Engineer: The target is a PIN domain-containing protein from Micromonosporaceae. The site is an acidic surface, mostly loops, that includes its N-terminus.

Target: MTEPAVRVVLDASAIIAFTRGSIDVGEVIAEVADEENCVFGLPVLCVAEAARVVVDRDRLQLLVNHPIAEILSLTPDSWESLAVTLDTVGRVDAATAVLAAIDLGCSVLTGQPGLYGGIAGGGPVIPI

Starting nanobody: EVQLVESGGGLVQPGGSLTLSCAASGFAVSDYAMAWYRQAPGKKRELVAYINKAGAIKYMKSVKGRFTISRDNAKNSVYLQMNSLRAEDTAVYYCAAGERVRHLDYWGQGTLVTVSS

Predicted structure:
Amino acid sequence: MTEPAVRVVLDASAIIAFTRGSIDVGEVIAEVADEENCVFGLPVLCVAEAARVVVDRDRLQLLVNHPIAEILSLTPDSWESLAVTLDTVGRVDAATAVLAAIDLGCSVLTGQPGLYGGIAGGGPVIPI
Amino acid sequence: EVQLVESGGGLVQPGGSLTLSCAASGFAVSDYAMAWYRQAPGKKRELVAYINKAGAIKYMKSVKGRFTISRDNAKNSVYLQMNSLRAEDTAVYYCAAGERVRHLDYWGQGTLVTVSS
């Protein structure tokens, strides 16, 4: 049995862009939703960071409650990798996003690709 | 003790209808994501329909428009209404529950649906 694949991870900037009506983020979500057995990932710390600043909380709730949204939590075993990643990225929310994407074999959708520039090849990012 | 018990499987003609039931005990169906999976002989288990805690629903493409997942909190049950059945729908159908679609920790024993002339 194959669990649904996480096709893309949204960082805080992508979540905020969705709440502001971004067509680019909306199209990525629609593409994932159209695929069989796929989900998109929302790192919990990225959701929390977005929630601190978003105006349209109803759109944030729509995203979080999307049928194929997967809320990504930290595992206890990730603390060492997170520390190394945080040292490179400089923000803990973005660090959890890119660490999750690497572990899941997918990319981070981001409006701030420069955050990930210290990772080899610029990290597994898709700019919006 | 958490239990999921499927019922309602059987033999049905192509074009027919069938309703599967999943009775849950040990937890409230309103607190969990609930899913129907199926497994045909020789094939991998595949997601058929999914409803998350907030009530948002996803169907596999081949059943969209024909199948309906629903939740009855008063009866602590989840249903799969299957209409316009085809031979390719023949499978063992499983009810599952968990926190998210990638974390379905509880599974029923399955109920067999056979669609045949």
């Amino acid at each position: 049995m194959t669990e649904p694949a996480v096709r893309v991870v949204l960082d805080a900037s992508a979540i905020i862009a969705f709440t502001r009506g971004s067509i680019d983020v909306g199209e990525v979500i629609a593409e994932v939703a159209d695929e069989e057995n796929c989900v998109f990932g929302l790192p919990v710390l990225c959701v929390a960071e977005a929630a601190r600043v978003v105006v349209d909380r109803d759109r944030l709730q729509l995203l979080v409650n999307h049928p194929i949204a997967e809320i990504l939590s930290l595992t206890p075993d990730s603390w060492e990798s997170l520390a190394v990643t945080l040292d490179t990225v400089g923000r803990v929310d973005a660090a959890t996003a890119v660490l999750a994407a690497i572990d899941l074999g997918c990319s981070v959708l981001t409006g701030q690709p420069g955050l990930y520039g210290g990772i080899a090849g610029g990290g597994p990012v898709i700019p919006i | 003790e958490v239990q999921l018990v499927e019922s309602g499987g059987g033999l049905v003609q192509p074009g027919g209808s069938l309703t599967l039931s999943c009775a849950a005990s040990g937890f409230a169906v309103s607190d969990y994501a609930m899913a129907w999976y199926r497994q045909a002989p020789g094939k991998k288990r595949e997601l058929v329909a999914y409803i998350n805690k907030a009530g948002a629903i996803k169907y596999m493409k081949s059943v969209k428009g024909r199948f309906t997942i629903s939740r009855d909190n008063a009866k602590n049950s989840v249903y799969l209404q299957m209409n316009s059945l085809r031979a390719e729908d023949t499978a063992v159908y499983y009810c599952a529950a968990g926190e998210r679609v990638r974390h379905l920790d509880y599974w029923g024993q399955g109920t067999l649906v056979t669609v045949s002339s």

Analyst: All structures and binding changes here are a model's predictions, not lab measurements. Numbering is sequential along each chain, without an antibody scheme.

Engineer: Binder A56 in CDR2 rests on target P67, and R100 in CDR3 forms a salt bridge with target E70. What do A56M and R100W do?

Analyst: The variant is far less likely to bind than the start, by the model. It has no reliable pose. Added bulk or lost charge could be responsible.

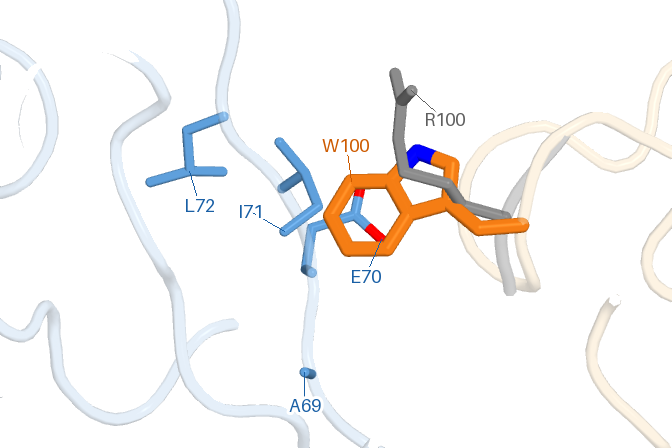
R100W is overlaid on the earlier pose near target E70 and I71, with the old side chain gray, the new orange and the target blue. Throughout, dashed lines are the polar contacts of just the one model drawn; the discussion ignores those that don't recur across predictions.

Engineer: In CDR2, I57 grazes target P67, while K58 hydrogen-bonds to the target backbone at A33 and E35 and lies against I68. What about I57L with K58Y?

Analyst: Predicted binding is less likely, and the contacts are uncertain. Tyrosine probably cannot replace lysine's charged tip between backbone oxygens.

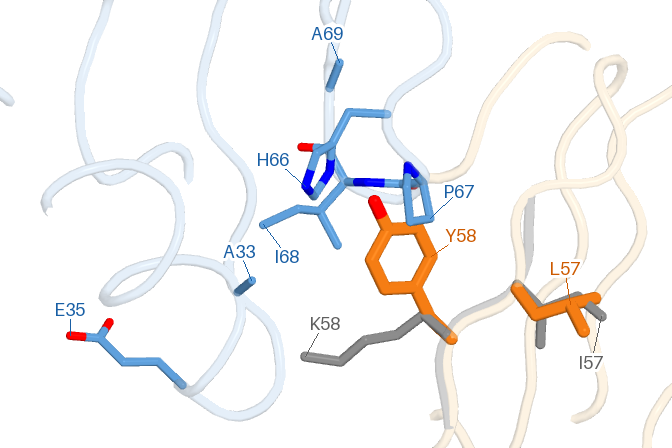
K58Y and I57L are overlaid on the earlier pose near target A33, E35 and P67.

Engineer: And I57V, K58M and R100N, changing both those CDR2 residues and the partner of target E70?

Analyst: The model finds binding far less likely and cannot place the nanobody confidently. Methionine lacks lysine's hydrogen-bond donor, a plausible cause, though no mutation is isolated.

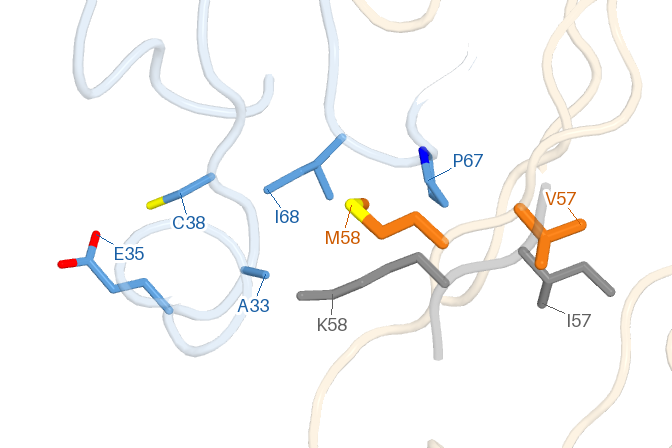
K58M and I57V appear with target A33, E35 and P67.

Engineer: In CDR3, V101 touches target P4. R102 pairs with target E3, hydrogen-bonds to P4's backbone and contacts P4, V6 and E70. How do V101M and R102A fare?

Analyst: This variant is less likely to bind, by the model. Its pose is uncertain, but alanine presumably cannot cover arginine's many contacts.

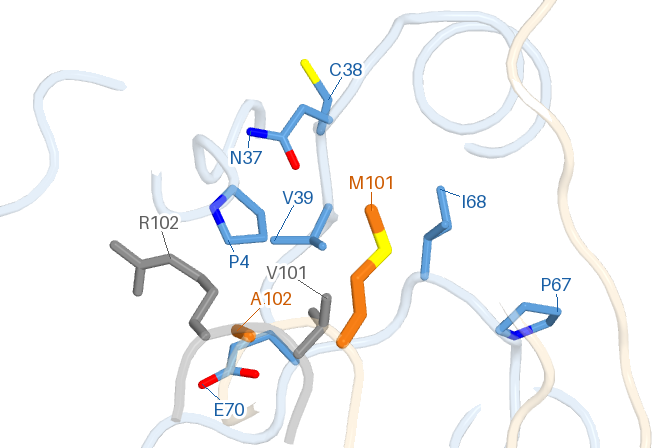
R102A and V101M appear with target P4, V39 and E70.

Engineer: What about I57G, beside target P67, with R100K, at the salt bridge to target E70?

Analyst: Binding becomes far less likely in the prediction, with no dependable pose. Lysine keeps the charge, so its different shape or a loosening of CDR2 by glycine may matter.

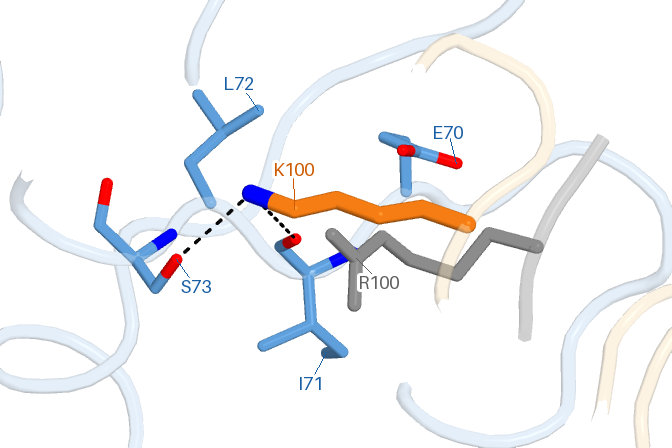
R100K appears with target E70, I71 and L72.

Engineer: Binder I57 and H103 only brush target P67 and E70, respectively. What comes of I57T with H103N?

Analyst: The model rates the variant less likely to bind. No clear pose emerges, and such faint original contacts do not explain the loss.

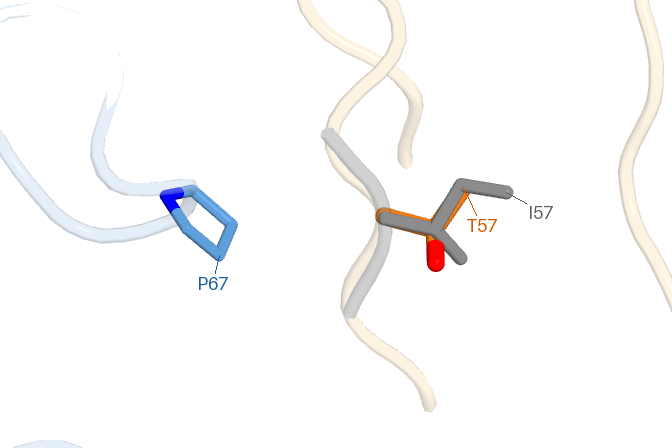
I57T appears beside target P67.

Engineer: Suppose I57T comes with K58R, at the lysine that reaches the backbone of target A33 and E35?

Analyst: That pair is far less likely to bind, by the model, and its placement is unreliable. Arginine's broader tip may fit poorly, though I57T could contribute.

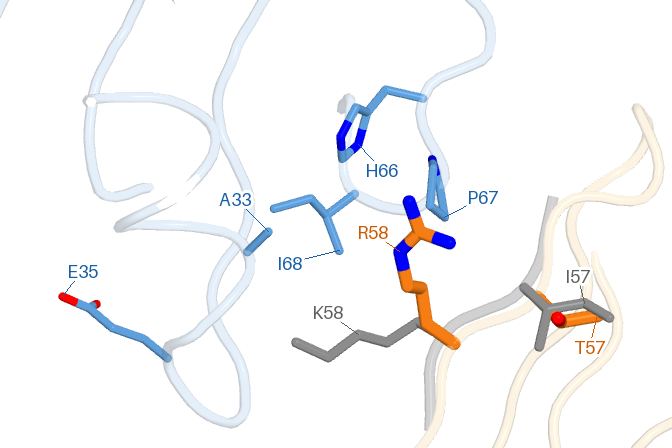
K58R and I57T are overlaid on the earlier pose near target A33, E35 and P67.

Engineer: R100K and H103Q change the residue pairing with target E70 and the one grazing it. What happens?

Analyst: Predicted binding is less likely, so the start remains the running best. The contacts are unresolved, but keeping a positive charge at position 100 seems insufficient.

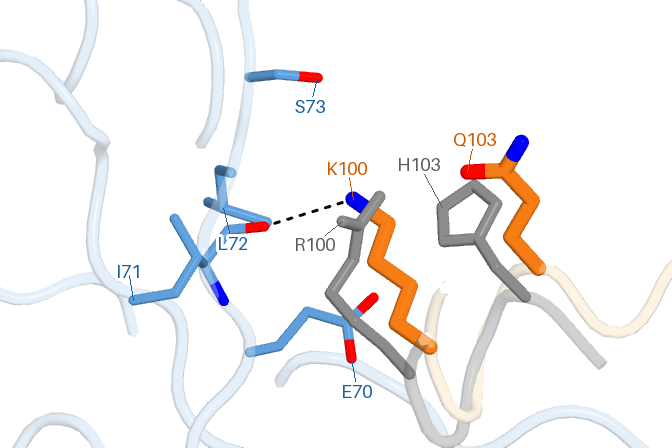
R100K and H103Q appear with target E70 and I71.

Engineer: Binder Y50 in CDR2 skims target P67, and V101 sits against target P4. What about Y50F with V101M?

Analyst: This variant is more likely to bind, by the model, and becomes the running best. F50 settles against target P67, M101 keeps the P4 contact, and the backbones of M101 and R102 hydrogen-bond to target E70. Dropping the hydroxyl may suit the nonpolar proline ring, while flexible methionine may help seat CDR3. Either or both could account for the gain.

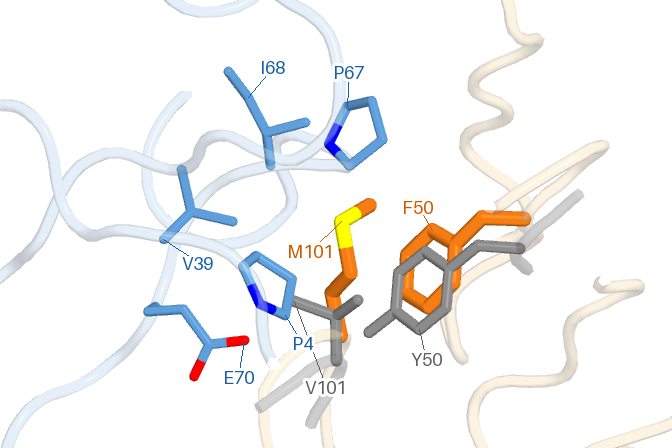
V101M and Y50F appear with target P4, P67 and E70.

Engineer: In that design, binder A54 touches target N65, and R100 lies against target E70 and I71. What do A54Q and R100N do?

Analyst: They make predicted binding more likely, and both carry forward. Q54 still touches target N65, and N100 touches E70. Binder R102 gains a salt bridge to E70 but loses its backbone-mediated hydrogen bonds with P4 and E70. A smaller residue at 100 may leave room for that pairing.

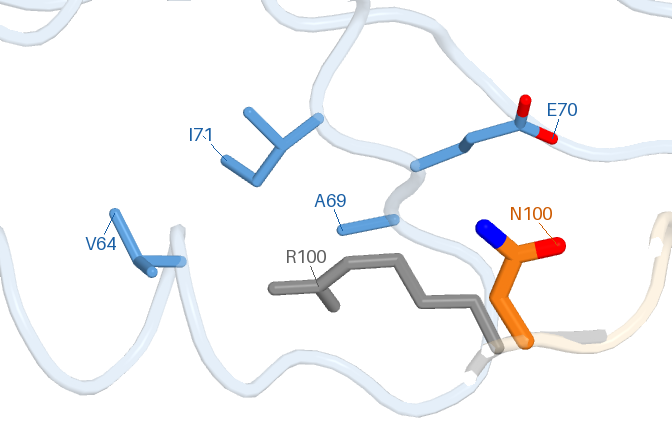
R100N appears with target E70 and I71.

Engineer: Binder K58 still bonds to the backbone of target A33 and E35, and H103 hardly reaches target E70. How about K58Y with H103K?

Analyst: By the model, the variant is far less likely to bind than the running best. There is no trustworthy pose, but losing lysine's hydrogen bonds is again a likely cost.

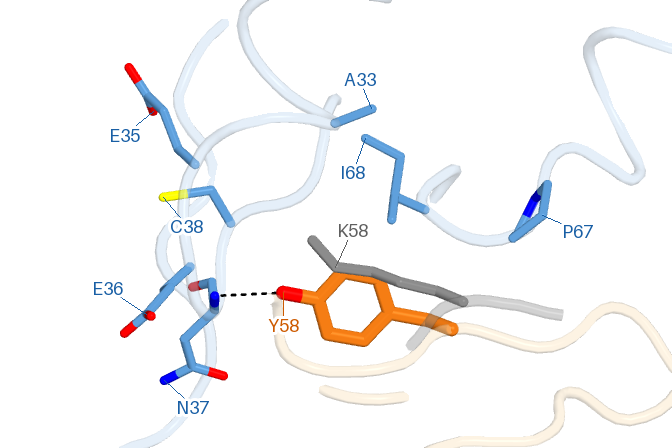
K58Y appears with target A33, E35 and I68.

Engineer: The binder's own A33, in CDR1, has no steady target contact. Q54 touches target N65, and N100 touches target E70. What about A33S, Q54A and N100S?

Analyst: Binding is more likely, by the model, making this the running best. S33 has no steady contact either, A54 keeps touching target N65, and S100 hydrogen-bonds to target E70. Binder R102 regains its bond to P4's backbone and loses the E70 salt bridge. Serine's short hydroxyl plausibly suits the carboxylate, though its effect is not isolated.

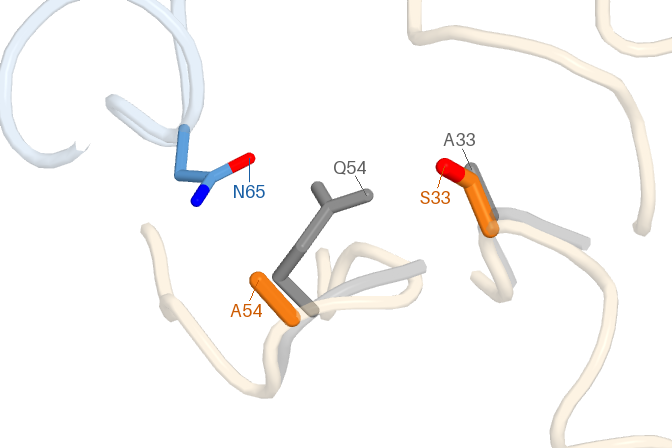
Q54A and binder A33S appear with target N65.

Engineer: Binder I57 brushes target P67, K58 holds target A33, E35 and I68, and R102 spans target E3, P4, V6, V39 and E70. How do I57V, K58L and R102K fare together?

Analyst: Predicted binding is far less likely, without a reliable pose. Leucine's side chain cannot hydrogen-bond, and lysine may not reproduce arginine's network, so either could contribute.

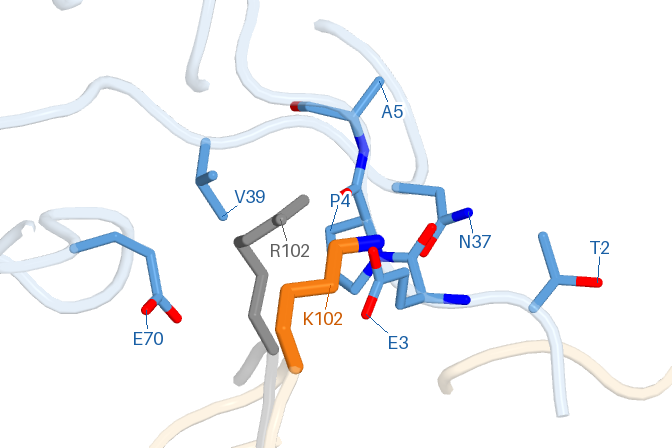
R102K is overlaid on the earlier pose near target E3, P4 and E70.

Engineer: In the running best, binder M101 lies against target P4, V39 and I68, with a backbone hydrogen bond to E70. I57 still grazes target P67. What follows from I57N and M101V?

Analyst: The model makes this variant far less likely to bind. N57 grazes P67 as before, but V101 keeps only P4, and binder R45 loses target M1. Valine seems too short to span the hydrophobic patch, though N57 may also unsettle CDR2.

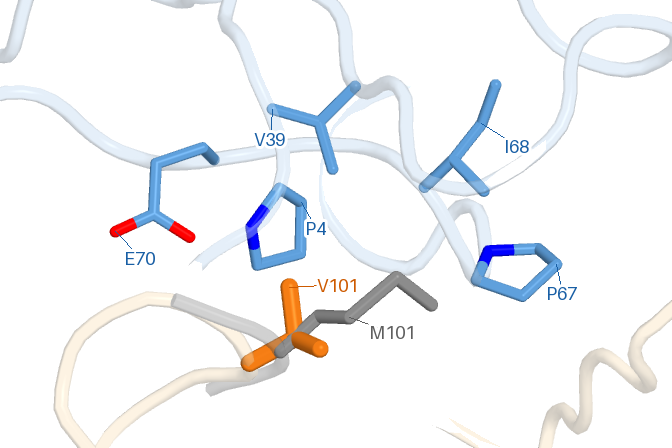
M101V appears with target P4, V39 and I68.

Engineer: Binder A54 touches target N65, and K58 reaches target A33, E35 and I68. What is the result of A54G with K58R?

Analyst: The variant is far less likely to bind, by the model. G54 loses steady contact, and binder M101 loses target V39. R58 keeps lysine's contacts, so the cause could be the missing methyl, a looser loop or a shift to accommodate arginine.

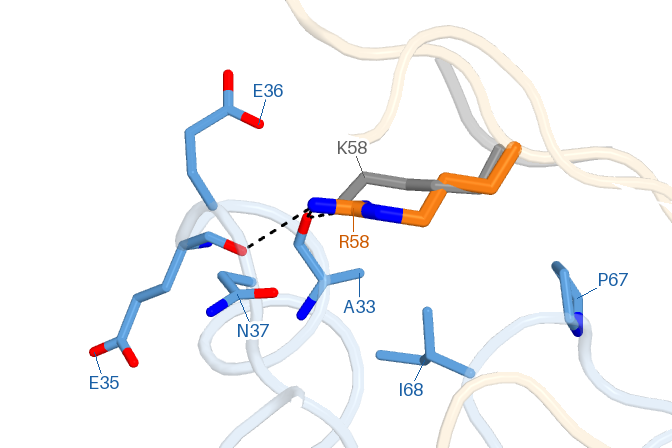
K58R appears with target A33, E35 and I68.

Engineer: What about K58V, at that same lysine, with S100Y, where serine hydrogen-bonds to target E70?

Analyst: Binding is far less likely in the prediction, and the pose is uncertain. Valine's side chain cannot bond to the target backbone, and tyrosine may crowd E70.

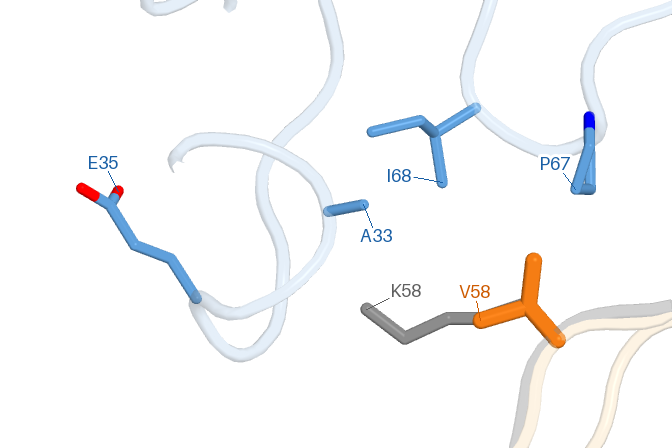
K58V is overlaid on the earlier pose near target A33, E35 and I68.

Engineer: Which design ranks highest overall?

Analyst: The one carrying A33S, Y50F, R100S and V101M relative to the start. By the model, it is far more likely to bind than the start, with a confident interface.

Its sequence: EVQLVESGGGLVQPGGSLTLSCAASGFAVSDYSMAWYRQAPGKKRELVAFINKAGAIKYMKSVKGRFTISRDNAKNSVYLQMNSLRAEDTAVYYCAAGESMRHLDYWGQGTLVTVSS

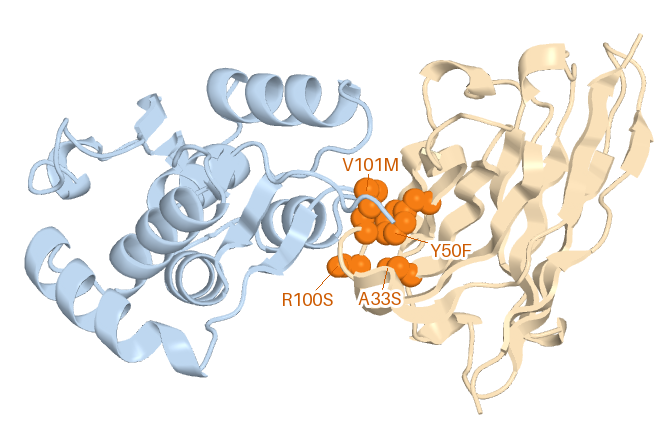
The final complex has the target pale blue, the binder pale orange and the side chains changed from the start as orange spheres.

Engineer: What does this target want from a binder?

Analyst: In CDR3, the predictions favor a small hydrogen-bond donor at 100 for target E70, a long hydrophobic methionine at 101 for target P4, V39 and I68, and arginine at 102 for target E3 and its surroundings. In CDR2, they favor phenylalanine at 50 against target P67 and lysine at 58 for the backbone of target A33 and E35. Binder N52 and A54 at target N65, A56 at target P67, and framework K61 at target D34 support these contacts.

They disfavor variants that replace K58 or R102, or put aromatics at 100 or glycine at 54. Every variant replacing I57 also ranks lower, despite its faint contact. All these mutations come in combinations, so each single-position preference remains an inference.